The target is a putative pterin-4-alpha-carbinolamine dehydratase from *Rhodospirillum rubrum*; the sequence shown may be one domain of it.

Target sequence: MTDRLDDPALDRQLADHPDWTITSARTALTRSFGFKDFSEAFGFMARVALEAQAQDHHPDWSNSYNRVDITLSTHDSGGLSAKDFALAKAIDRIVG

Starting design, a minibinder: MSLEEKEELVMKPFDEVLEAADNGASKEEIIEAAKKFMKLLKEQGLKELFKPFKNFLRFIAKEGGLDEEELEKRFEYIMKQ

Co-folded model of the target and the binder:
Amino acid sequence: MTDRLDDPALDRQLADHPDWTITSARTALTRSFGFKDFSEAFGFMARVALEAQAQDHHPDWSNSYNRVDITLSTHDSGGLSAKDFALAKAIDRIVG
Amino acid sequence: MSLEEKEELVMKPFDEVLEAADNGASKEEIIEAAKKFMKLLKEQGLKELFKPFKNFLRFIAKEGGLDEEELEKRFEYIMKQ
């Protein structure tokens, strides 16, 4: 079972992932990515999708040409869990 | 199969669609390559990539003169299979 992180745990995780923005309700993480062209954006999304499969935890995202907007949350926890930060870490690694 | 190998499995057919469009392949060749790639995404369970790839097809249709509505119909047909 994936448990919602309490505020102290959430603050510790956020400190380790400074490129991610928490929503005002503290129930989701967001980050926007810009690439040179659609090919690079699609390659990024493909790598993230494969990582999401491996972790069995999937992002919500939108894409407009060379831009990708990602939102991470854990619906069955009612907010954010360790799974969100594990995926955020993998995404940070992919983008470099 | 490693994640890197899976990435190449997905990206190689995607690059083939892009190269076909860049090299002036016929509409039929581009559509056929796109259908092949869509089947791969479905088989790999990569549903999150459907909408981004559809947006990509609209992009190359604009540059290549492909009928966007025809592509939408073929895309929906593939998704129902």

Nothing here was measured in a laboratory: the structures and every effect described are computed predictions.

The first step paired two substitutions, Leu3 to Arg in helix 1 and Phe37 to Leu in helix 2. The variant was predicted to behave as a binder about equivalent to the working design, which stayed as it was. Leu3 had packed on target Leu50. Arg3 instead formed a salt bridge with target Glu51 and a side-chain hydrogen bond to the backbone of target Arg47. At position 37, Phe had packed on target Phe42, and the shorter Leu lost that contact. The new polar contacts may have offset the lost packing.

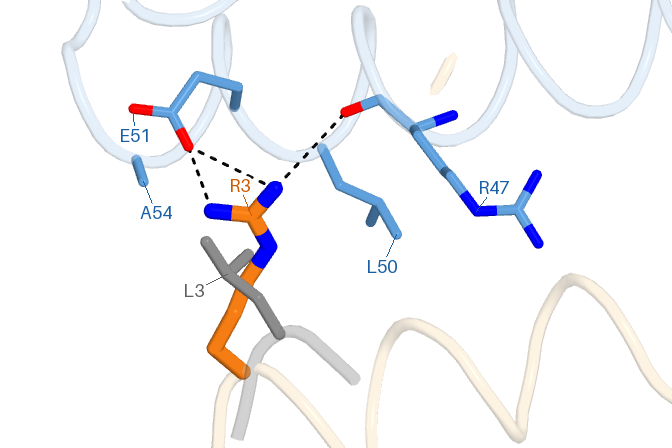
Close-up of binder Leu3 to Arg, old side chain gray and new one orange, with target Arg47, Leu50, Glu51 and Ala54 in blue. These views use one predicted model apiece and draw its polar contacts as dashes; the discussion ignores those that don't recur across predictions.

The next step combined Met11 to Asn in helix 1 with Phe56 to Met in helix 3. Status of the pair: predicted affinity diminished versus the working design, so neither was kept. Met11 had packed on target Phe42 and Gly43, while Asn11 held no steady contact with the target. Met56 still packed on target Phe38, as Phe56 had. A small polar side chain was probably a poor match for the greasy surface around Phe42, though the two changes were not tested apart.

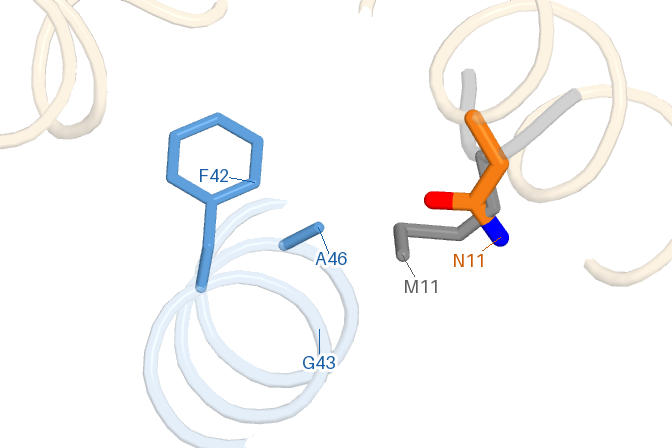
Close-up of binder Met11 to Asn, with target Phe42, Gly43 and Ala46.

Four substitutions followed together: Glu7 to Asn in helix 1, Leu46 to Lys in the loop before helix 3, and Glu48 to Lys and Phe59 to Lys in helix 3. The takeaway for this set was that binding was predicted to deteriorate badly, and the working design stood. Glu7 had paired with target Arg47, Leu46 had packed on target Ala49 and Leu50, Glu48 had bonded to target His58 and Trp61, and Phe59 had packed on target Tyr65. The model gave no reliable placement for the variant, so its new contacts cannot be read. Swapping greasy and acidic side chains for lysines likely hurt, but no single change can be blamed.

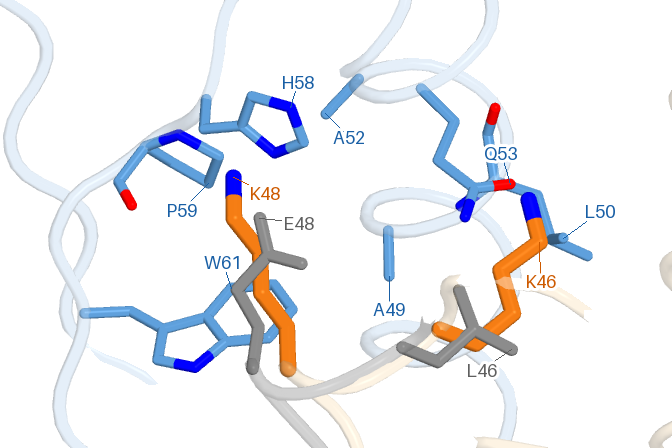
Close-up of binder Glu48 to Lys and Leu46 to Lys, laid onto the earlier design's pose, with target Ala49, Leu50, Ala52, Gln53, His58, Pro59 and Trp61.

The following step made Lys6 to Glu and Phe14 to Tyr in helix 1, with Leu49 to Tyr and Phe56 to Glu in helix 3. With these engineered into the binder, the target was predicted to find it a far looser partner, and the working design was unchanged. Lys6 had packed on target Leu50, Phe14 on Phe38, Ser39 and Phe42, and Phe56 on Phe38. Leu49 had sat among target Phe42, Met45, Ala46, Ala49 and Trp61. The variant's pose was too uncertain to show what replaced these contacts. A charged Glu56 facing Phe38 is one plausible problem among the four changes.

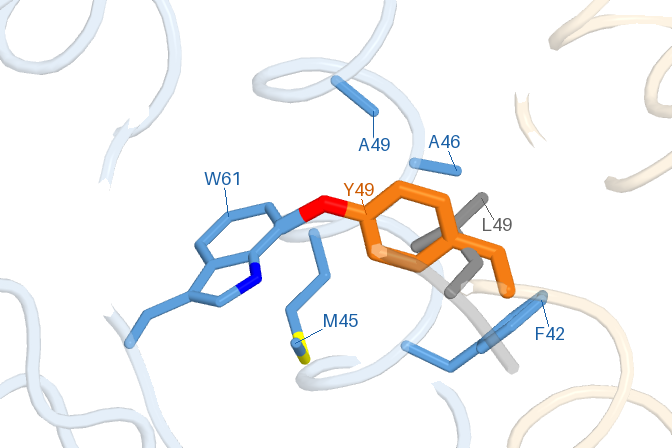
Close-up of binder Leu49 to Tyr, with target Phe42, Met45, Ala46, Ala49 and Trp61.

Next came Phe37 to Val in helix 2, along with Leu49 to Phe, Phe53 to Leu and Phe56 to Tyr in helix 3. This variant was predicted to behave as a badly compromised binder, and the working design was retained. Phe37 had packed on target Phe42, Phe53 had only grazed that residue, and Phe56 had packed on Phe38. Leu49 had filled the space between target Phe42 and Trp61. Again the model did not settle on a binding pose. The bulkier ring at position 49 may have been too large for a space that suited Leu, but the set was not separated.

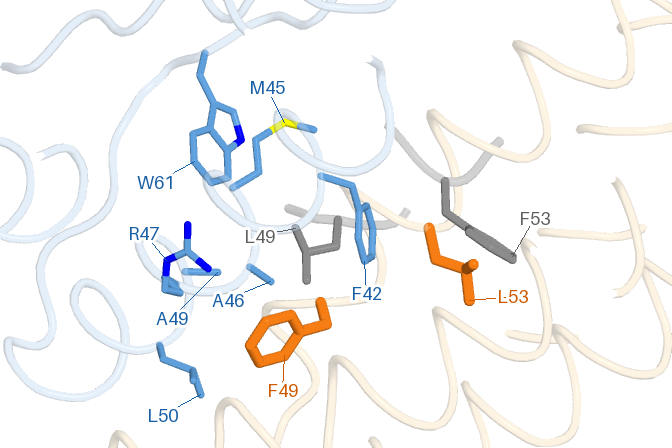
Close-up of binder Leu49 to Phe and Phe53 to Leu, with target Phe42, Met45, Ala46, Arg47, Ala49, Leu50 and Trp61.

A smaller step changed Phe14 to Ile in helix 1 and Leu46 to Met in the loop. Status of the pair: affinity predicted to fall below that of the working design, which was kept. Phe14 had packed on target Phe38, Ser39 and Phe42, whereas Ile14 reached only Phe42. Met46 kept target Leu50 but lost Ala49. Losing the broad aromatic face at position 14 probably cost some packing, although Met46 may have contributed.

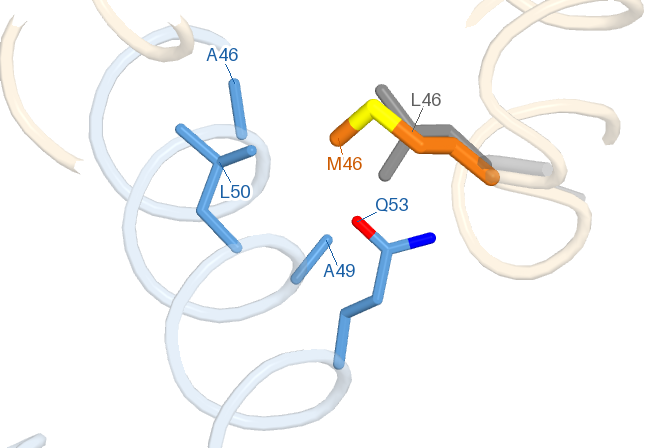
Close-up of binder Leu46 to Met, with target Ala46, Ala49, Leu50 and Gln53.

Position 14 was changed again in the next step, this time from Phe to Glu, together with Phe59 to Leu in helix 3. The takeaway for the pair was a predicted deterioration in binding, and the working design carried on. Glu14 kept some contact with target Phe42 but lost Phe38 and Ser39, and neighboring binder Met11 also lost its packing on Phe42. Leu59 still packed on target Tyr65. A negative charge beside Phe38 and Phe42 was probably unfavorable.

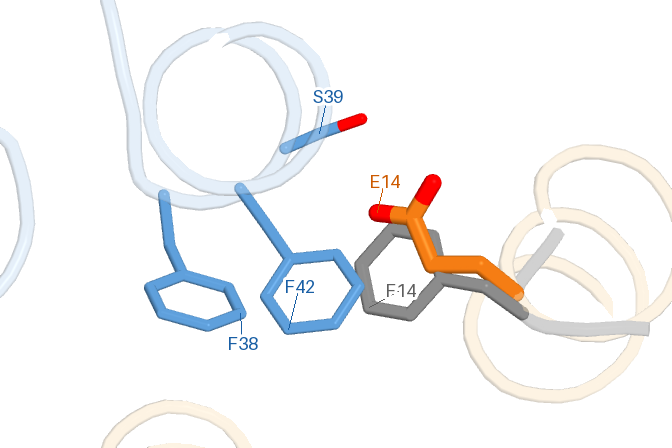
Close-up of binder Phe14 to Glu, with target Phe38, Ser39 and Phe42.

The next step joined Leu3 to Asn in helix 1 with Glu48 to Val at the start of helix 3. With both engineered into the binder, the target was predicted to find it a more or less unchanged partner, so the working design was not replaced. Asn3 lost the packing on target Leu50 and made only slight contact with Glu51 and Ala54. Val48 still packed on target Trp61 but lost His58 and the hydrogen bonds that Glu48 had made. Binder Met11 and Phe14 also lost some packing. The contacts do not explain why the prediction held level.

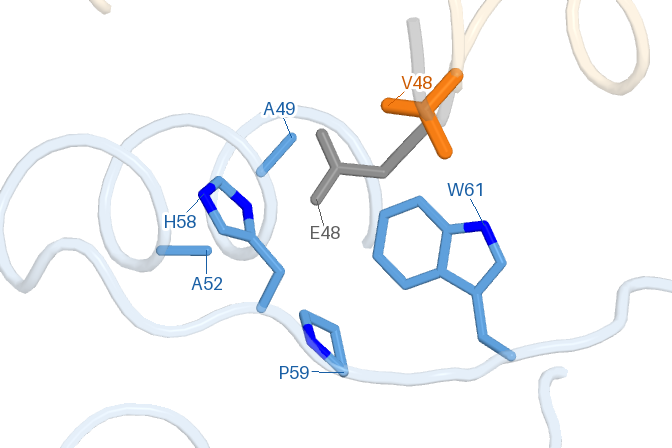
Close-up of binder Glu48 to Val, with target Ala49, Ala52, His58, Pro59 and Trp61.

Pro13 to Ala in helix 1 was then combined with Phe59 to Tyr in helix 3. The variant was predicted to behave as an improved binder and became the working design. Position 13 had no steady target contact before or after. Tyr59 packed on target Tyr65 just as Phe59 had. Elsewhere in helix 1, Met11 shifted from target Phe42 to Arg47, Phe14 lost Phe38, and Leu18 gained Ser39. These contacts do not account for the gain, nor do they show which substitution mattered.

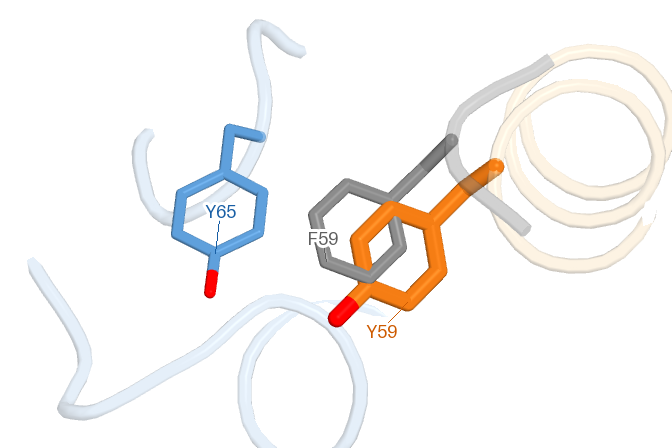
Close-up of binder Phe59 to Tyr, with target Tyr65.

On this new background, the next step changed Asn55 to Asp and Phe56 to Tyr, both in helix 3. Status of the pair: predicted affinity roughly retained from the working design, which was not replaced. Asn55 had lightly touched target Phe38 and Asn63, and Asp55 had no steady contact. Tyr56 packed on target Phe38 as Phe56 had. Keeping an aromatic ring against Phe38 probably helped the design hold level.

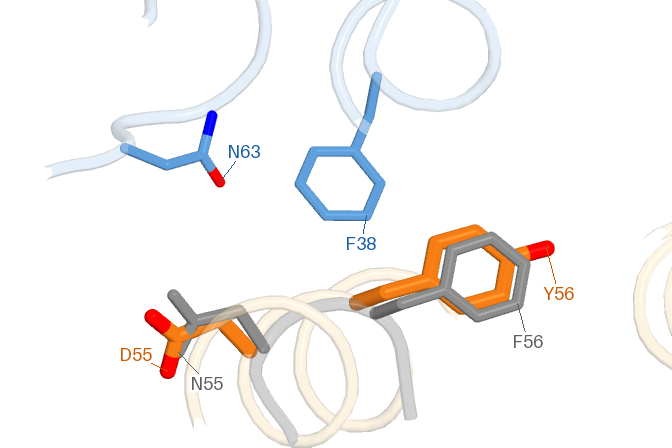
Close-up of binder Phe56 to Tyr and Asn55 to Asp, with target Phe38 and Asn63.

Glu7 to Trp in helix 1 and Asn55 to Glu in helix 3 were introduced next. The takeaway for the pair was a predicted improvement in binding, and both went into the working design. Glu7 had formed a salt bridge with target Arg47 and packed on Arg47 and Leu50. Trp7 gave up that salt bridge but packed on Gly43, Ala46, Arg47 and Leu50, and its side chain hydrogen-bonded to the backbone of Gly43. Binder Glu4 now formed a salt bridge with Arg47. Glu55 had no steady contact. The large aromatic surface of Trp7 probably helped, though Glu55 was never tested separately.

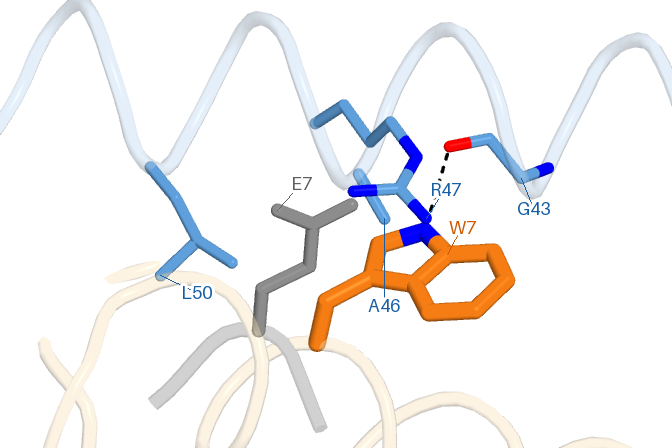
Close-up of binder Glu7 to Trp, with target Gly43, Ala46, Arg47 and Leu50.

The next step paired Phe14 to Ile in helix 1 with Leu49 to Lys in helix 3. With these engineered into the binder, the target was predicted to find it a much looser partner, and the working design remained. Phe14 had packed on target Phe38, Ser39 and Phe42, and Leu49 on Phe42, Met45, Ala46, Ala49 and Trp61. No dependable pose emerged for the variant. Placing a charged Lys among those mostly greasy residues was a likely liability, but Ile14 was changed at the same time.

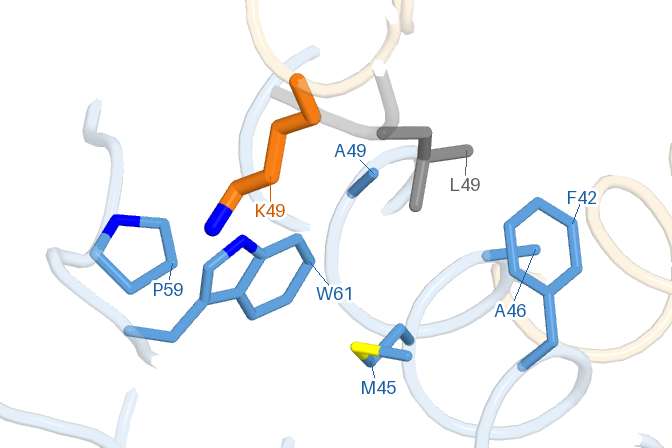
Close-up of binder Leu49 to Lys, laid onto the earlier design's pose, with target Phe42, Met45, Ala46, Ala49, Pro59 and Trp61.

Leu3 to Phe, Phe14 to Leu, Phe37 to Lys and Phe56 to Pro were made together, touching all three helices. The variant was predicted to behave as a severely compromised binder, and the working design was kept. Leu3 had packed on target Leu50 and Glu51, Phe14 on Phe38, Ser39 and Phe42, Phe37 on Phe42, and Phe56 on Phe38. The predicted placement was too unsure to reveal new contacts. Proline within a helix often disturbs it, so Pro56 may have contributed, but the four effects cannot be separated.

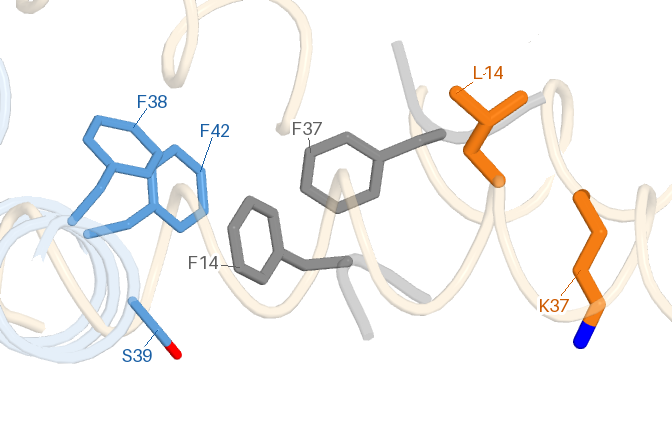
Close-up of binder Phe14 to Leu and Phe37 to Lys, laid onto the earlier design's pose, with target Phe38, Ser39 and Phe42.

The following step introduced Glu4 to Trp and Trp7 to Leu in helix 1, plus Glu48 to Met and Phe56 to Met in helix 3. Status of the set: affinity predicted to drop sharply versus the working design, which was left alone. The changes removed Glu4's salt bridge with target Arg47, Trp7's packing and hydrogen bond at Gly43, Glu48's side-chain hydrogen bond to His58, and Phe56's ring against Phe38. What formed instead could not be read with confidence. Losing the negative charge opposite Arg47 may have been part of the cost.

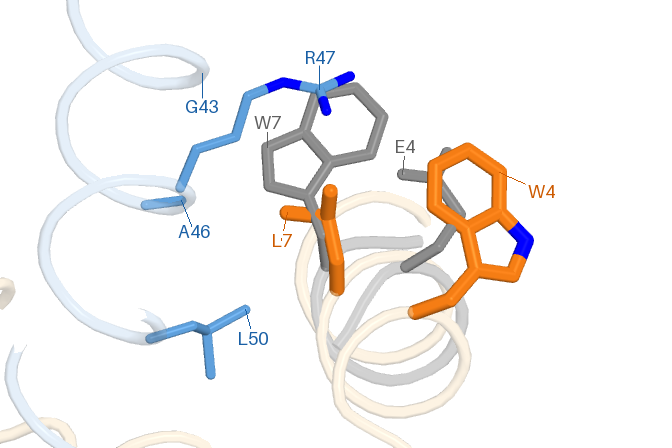
Close-up of binder Trp7 to Leu and Glu4 to Trp, with target Gly43, Ala46, Arg47 and Leu50.

Trp7 to Met, Met11 to Asn and Phe14 to Leu in helix 1 were then joined by Glu48 to Trp in helix 3. The takeaway for the four was a large predicted deterioration in binding, and the working design stood. Met7 packed only on target Leu50, Asn11 merely grazed Arg47, and Leu14 kept only Phe42. Glu4 lost its salt bridge with Arg47. Trp48, by contrast, packed on target Ala49, Ala52, His58, Pro59 and Trp61. That added contact evidently did not make up for the thinner packing along helix 1.

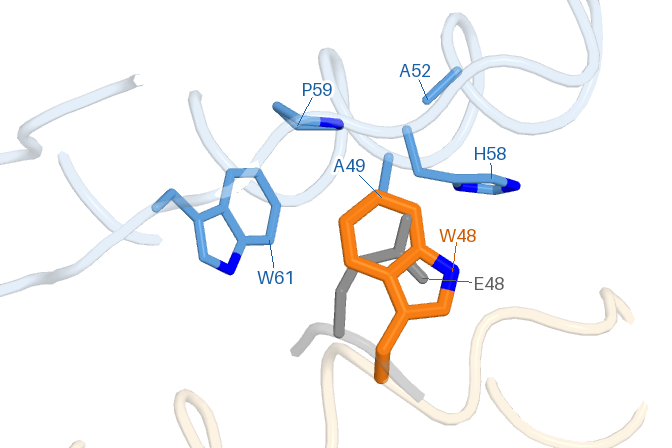
Close-up of binder Glu48 to Trp, with target Ala49, Ala52, His58, Pro59 and Trp61.

Another set brought Glu4 to Asp and Phe14 to Ala in helix 1, Leu46 to Ala in the loop and Phe56 to Ile in helix 3. With these engineered into the binder, the target was predicted to find it a far looser partner, so the working design stayed. Glu4 had paired with target Arg47, Phe14 had covered Phe38, Ser39 and Phe42, Leu46 had packed on Ala49 and Leu50, and Phe56 on Phe38. The variant's own contacts could not be trusted. The two alanines were probably too small to replace the packing of Phe14 and Leu46.

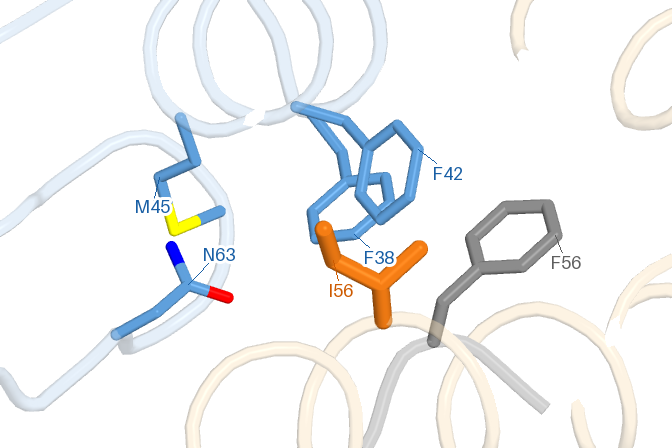
Close-up of binder Phe56 to Ile, laid onto the earlier design's pose, with target Phe38, Phe42, Met45 and Asn63.

Glu4 to Ile in helix 1 and Pro52 to Leu in helix 3 formed the next pair. The variant was predicted to behave as a heavily compromised binder, and the working design did not change. Glu4 had made the salt bridge with target Arg47, and Pro52 had packed on Phe42 and Met45. The model offered no firm pose to compare. An uncharged Ile cannot form that salt bridge, which may explain part of the loss, but Leu52 could also have been responsible.

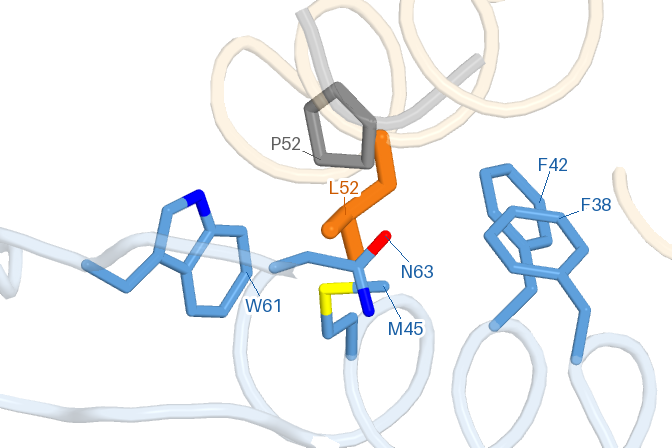
Close-up of binder Pro52 to Leu, laid onto the earlier design's pose, with target Phe38, Phe42, Met45, Trp61 and Asn63.

Two neighbors in helix 3 were changed next, Glu48 to Tyr and Leu49 to Phe. Status of the pair: predicted affinity diminished versus the working design, which was retained. Tyr48 had no steady contact, so the bonds and packing at target His58 and Trp61 were lost from that position. Phe49 packed on Ala49, His58 and Trp61 but gave up Phe42, Met45 and Ala46. Binder Val10 gained packing on Phe42, while Pro52 lost it. The larger ring at position 49 probably could not sit where Leu had.

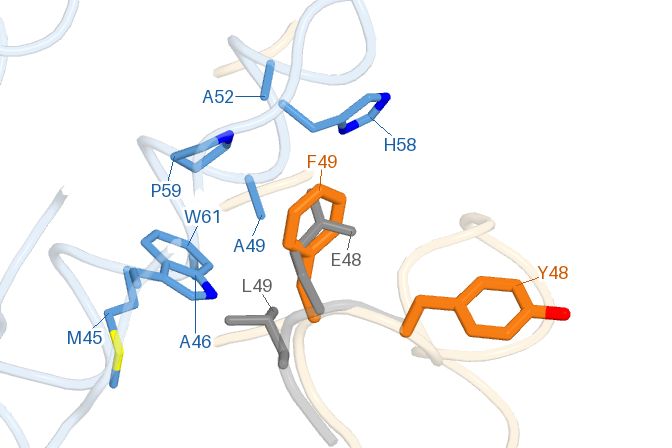
Close-up of binder Leu49 to Phe and Glu48 to Tyr, with target Met45, Ala46, Ala49, Ala52, His58, Pro59 and Trp61.

The next step combined Val10 to Ile and Phe14 to Tyr in helix 1 with Pro52 to Val and Phe53 to Ile in helix 3. The takeaway for the four was a predicted improvement in binding, and all were carried into the working design. Val10 had only brushed target Ala46, whereas Ile10 packed on Phe42 and Leu50. Tyr14 kept Phe14's packing and added a hydrogen bond to Ser39. Val52 kept Met45 and exchanged Phe42 for Asn63, while Ile53 had no steady contact. Binder Glu55 now packed on Asn63 and hydrogen-bonded through its side chain to the backbone of Tyr65. The larger Ile10 and the polar group on Tyr14 plausibly helped, but the step did not isolate either.

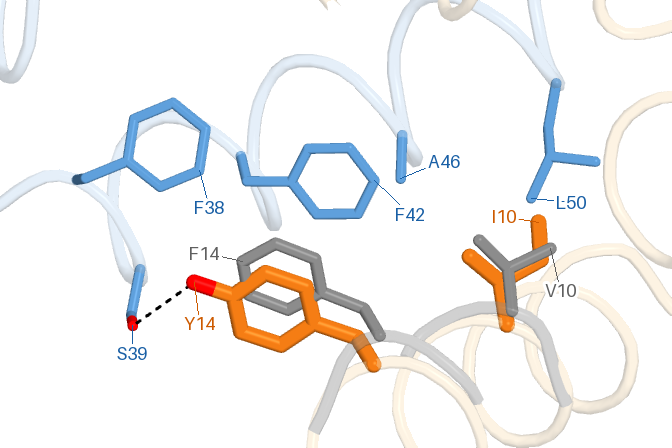
Close-up of binder Phe14 to Tyr and Val10 to Ile, with target Phe38, Ser39, Phe42, Ala46 and Leu50.

That working design was the overall best, predicted to bind far better than the starting design, with a confidently modelled interface. It carried Glu7 to Trp, Val10 to Ile, Pro13 to Ala, Phe14 to Tyr, Pro52 to Val, Phe53 to Ile, Asn55 to Glu and Phe59 to Tyr.

Final design: MSLEEKWELIMKAYDEVLEAADNGASKEEIIEAAKKFMKLLKEQGLKELFKVIKEFLRYIAKEGGLDEEELEKRFEYIMKQ

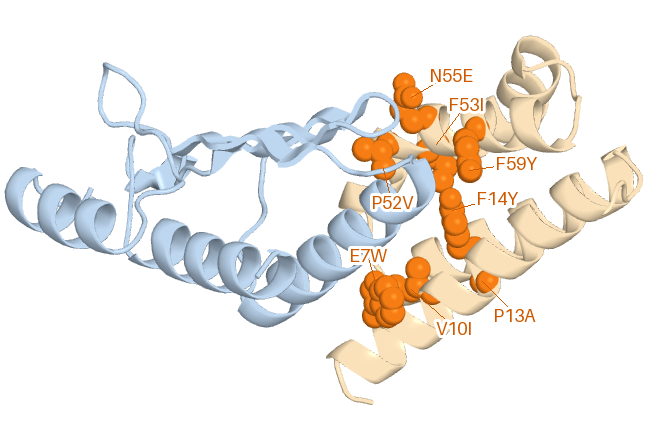
The whole final complex, with the target in pale blue, the binder in pale orange and the side chains that differ from the start as orange spheres.

Taken together, the predictions favored a binder whose helix 1 laid a mostly greasy face against target Phe38 to Leu50. Position 14 favored an aromatic side chain: Phe and Tyr both appeared in working designs, while Ile, Leu, Ala and Glu appeared only in weaker variants. Trp at position 7, Ile at 10 and Met at 11 supplied further packing, and Glu at position 4 supplied a negative charge for target Arg47. Position 3 looked more forgiving, since Arg and Asn each came through in pairs that held level.

In helix 3, Leu49 was the central greasy contact, and every variant with Tyr, Phe or Lys there was predicted to be weaker. Position 56 favored an aromatic ring against target Phe38; Tyr held level in one pair, though it also appeared in a failed set. Tyr at 59 suited target Tyr65, and Glu at 55 reached Asn63 and Tyr65 in the final design. Glu48 served His58 and Trp61, but Val in its place held level in one pair, so its exact side chain may matter less. In the loop, Leu46 was the favored choice over Met, Ala or Lys.

The predictions advised against putting charge into the greasy center, shrinking its large side chains, or crowding position 49 with a ring. Most of these lessons come from substitutions made together, so they are better treated as leads than as proven rules for single positions.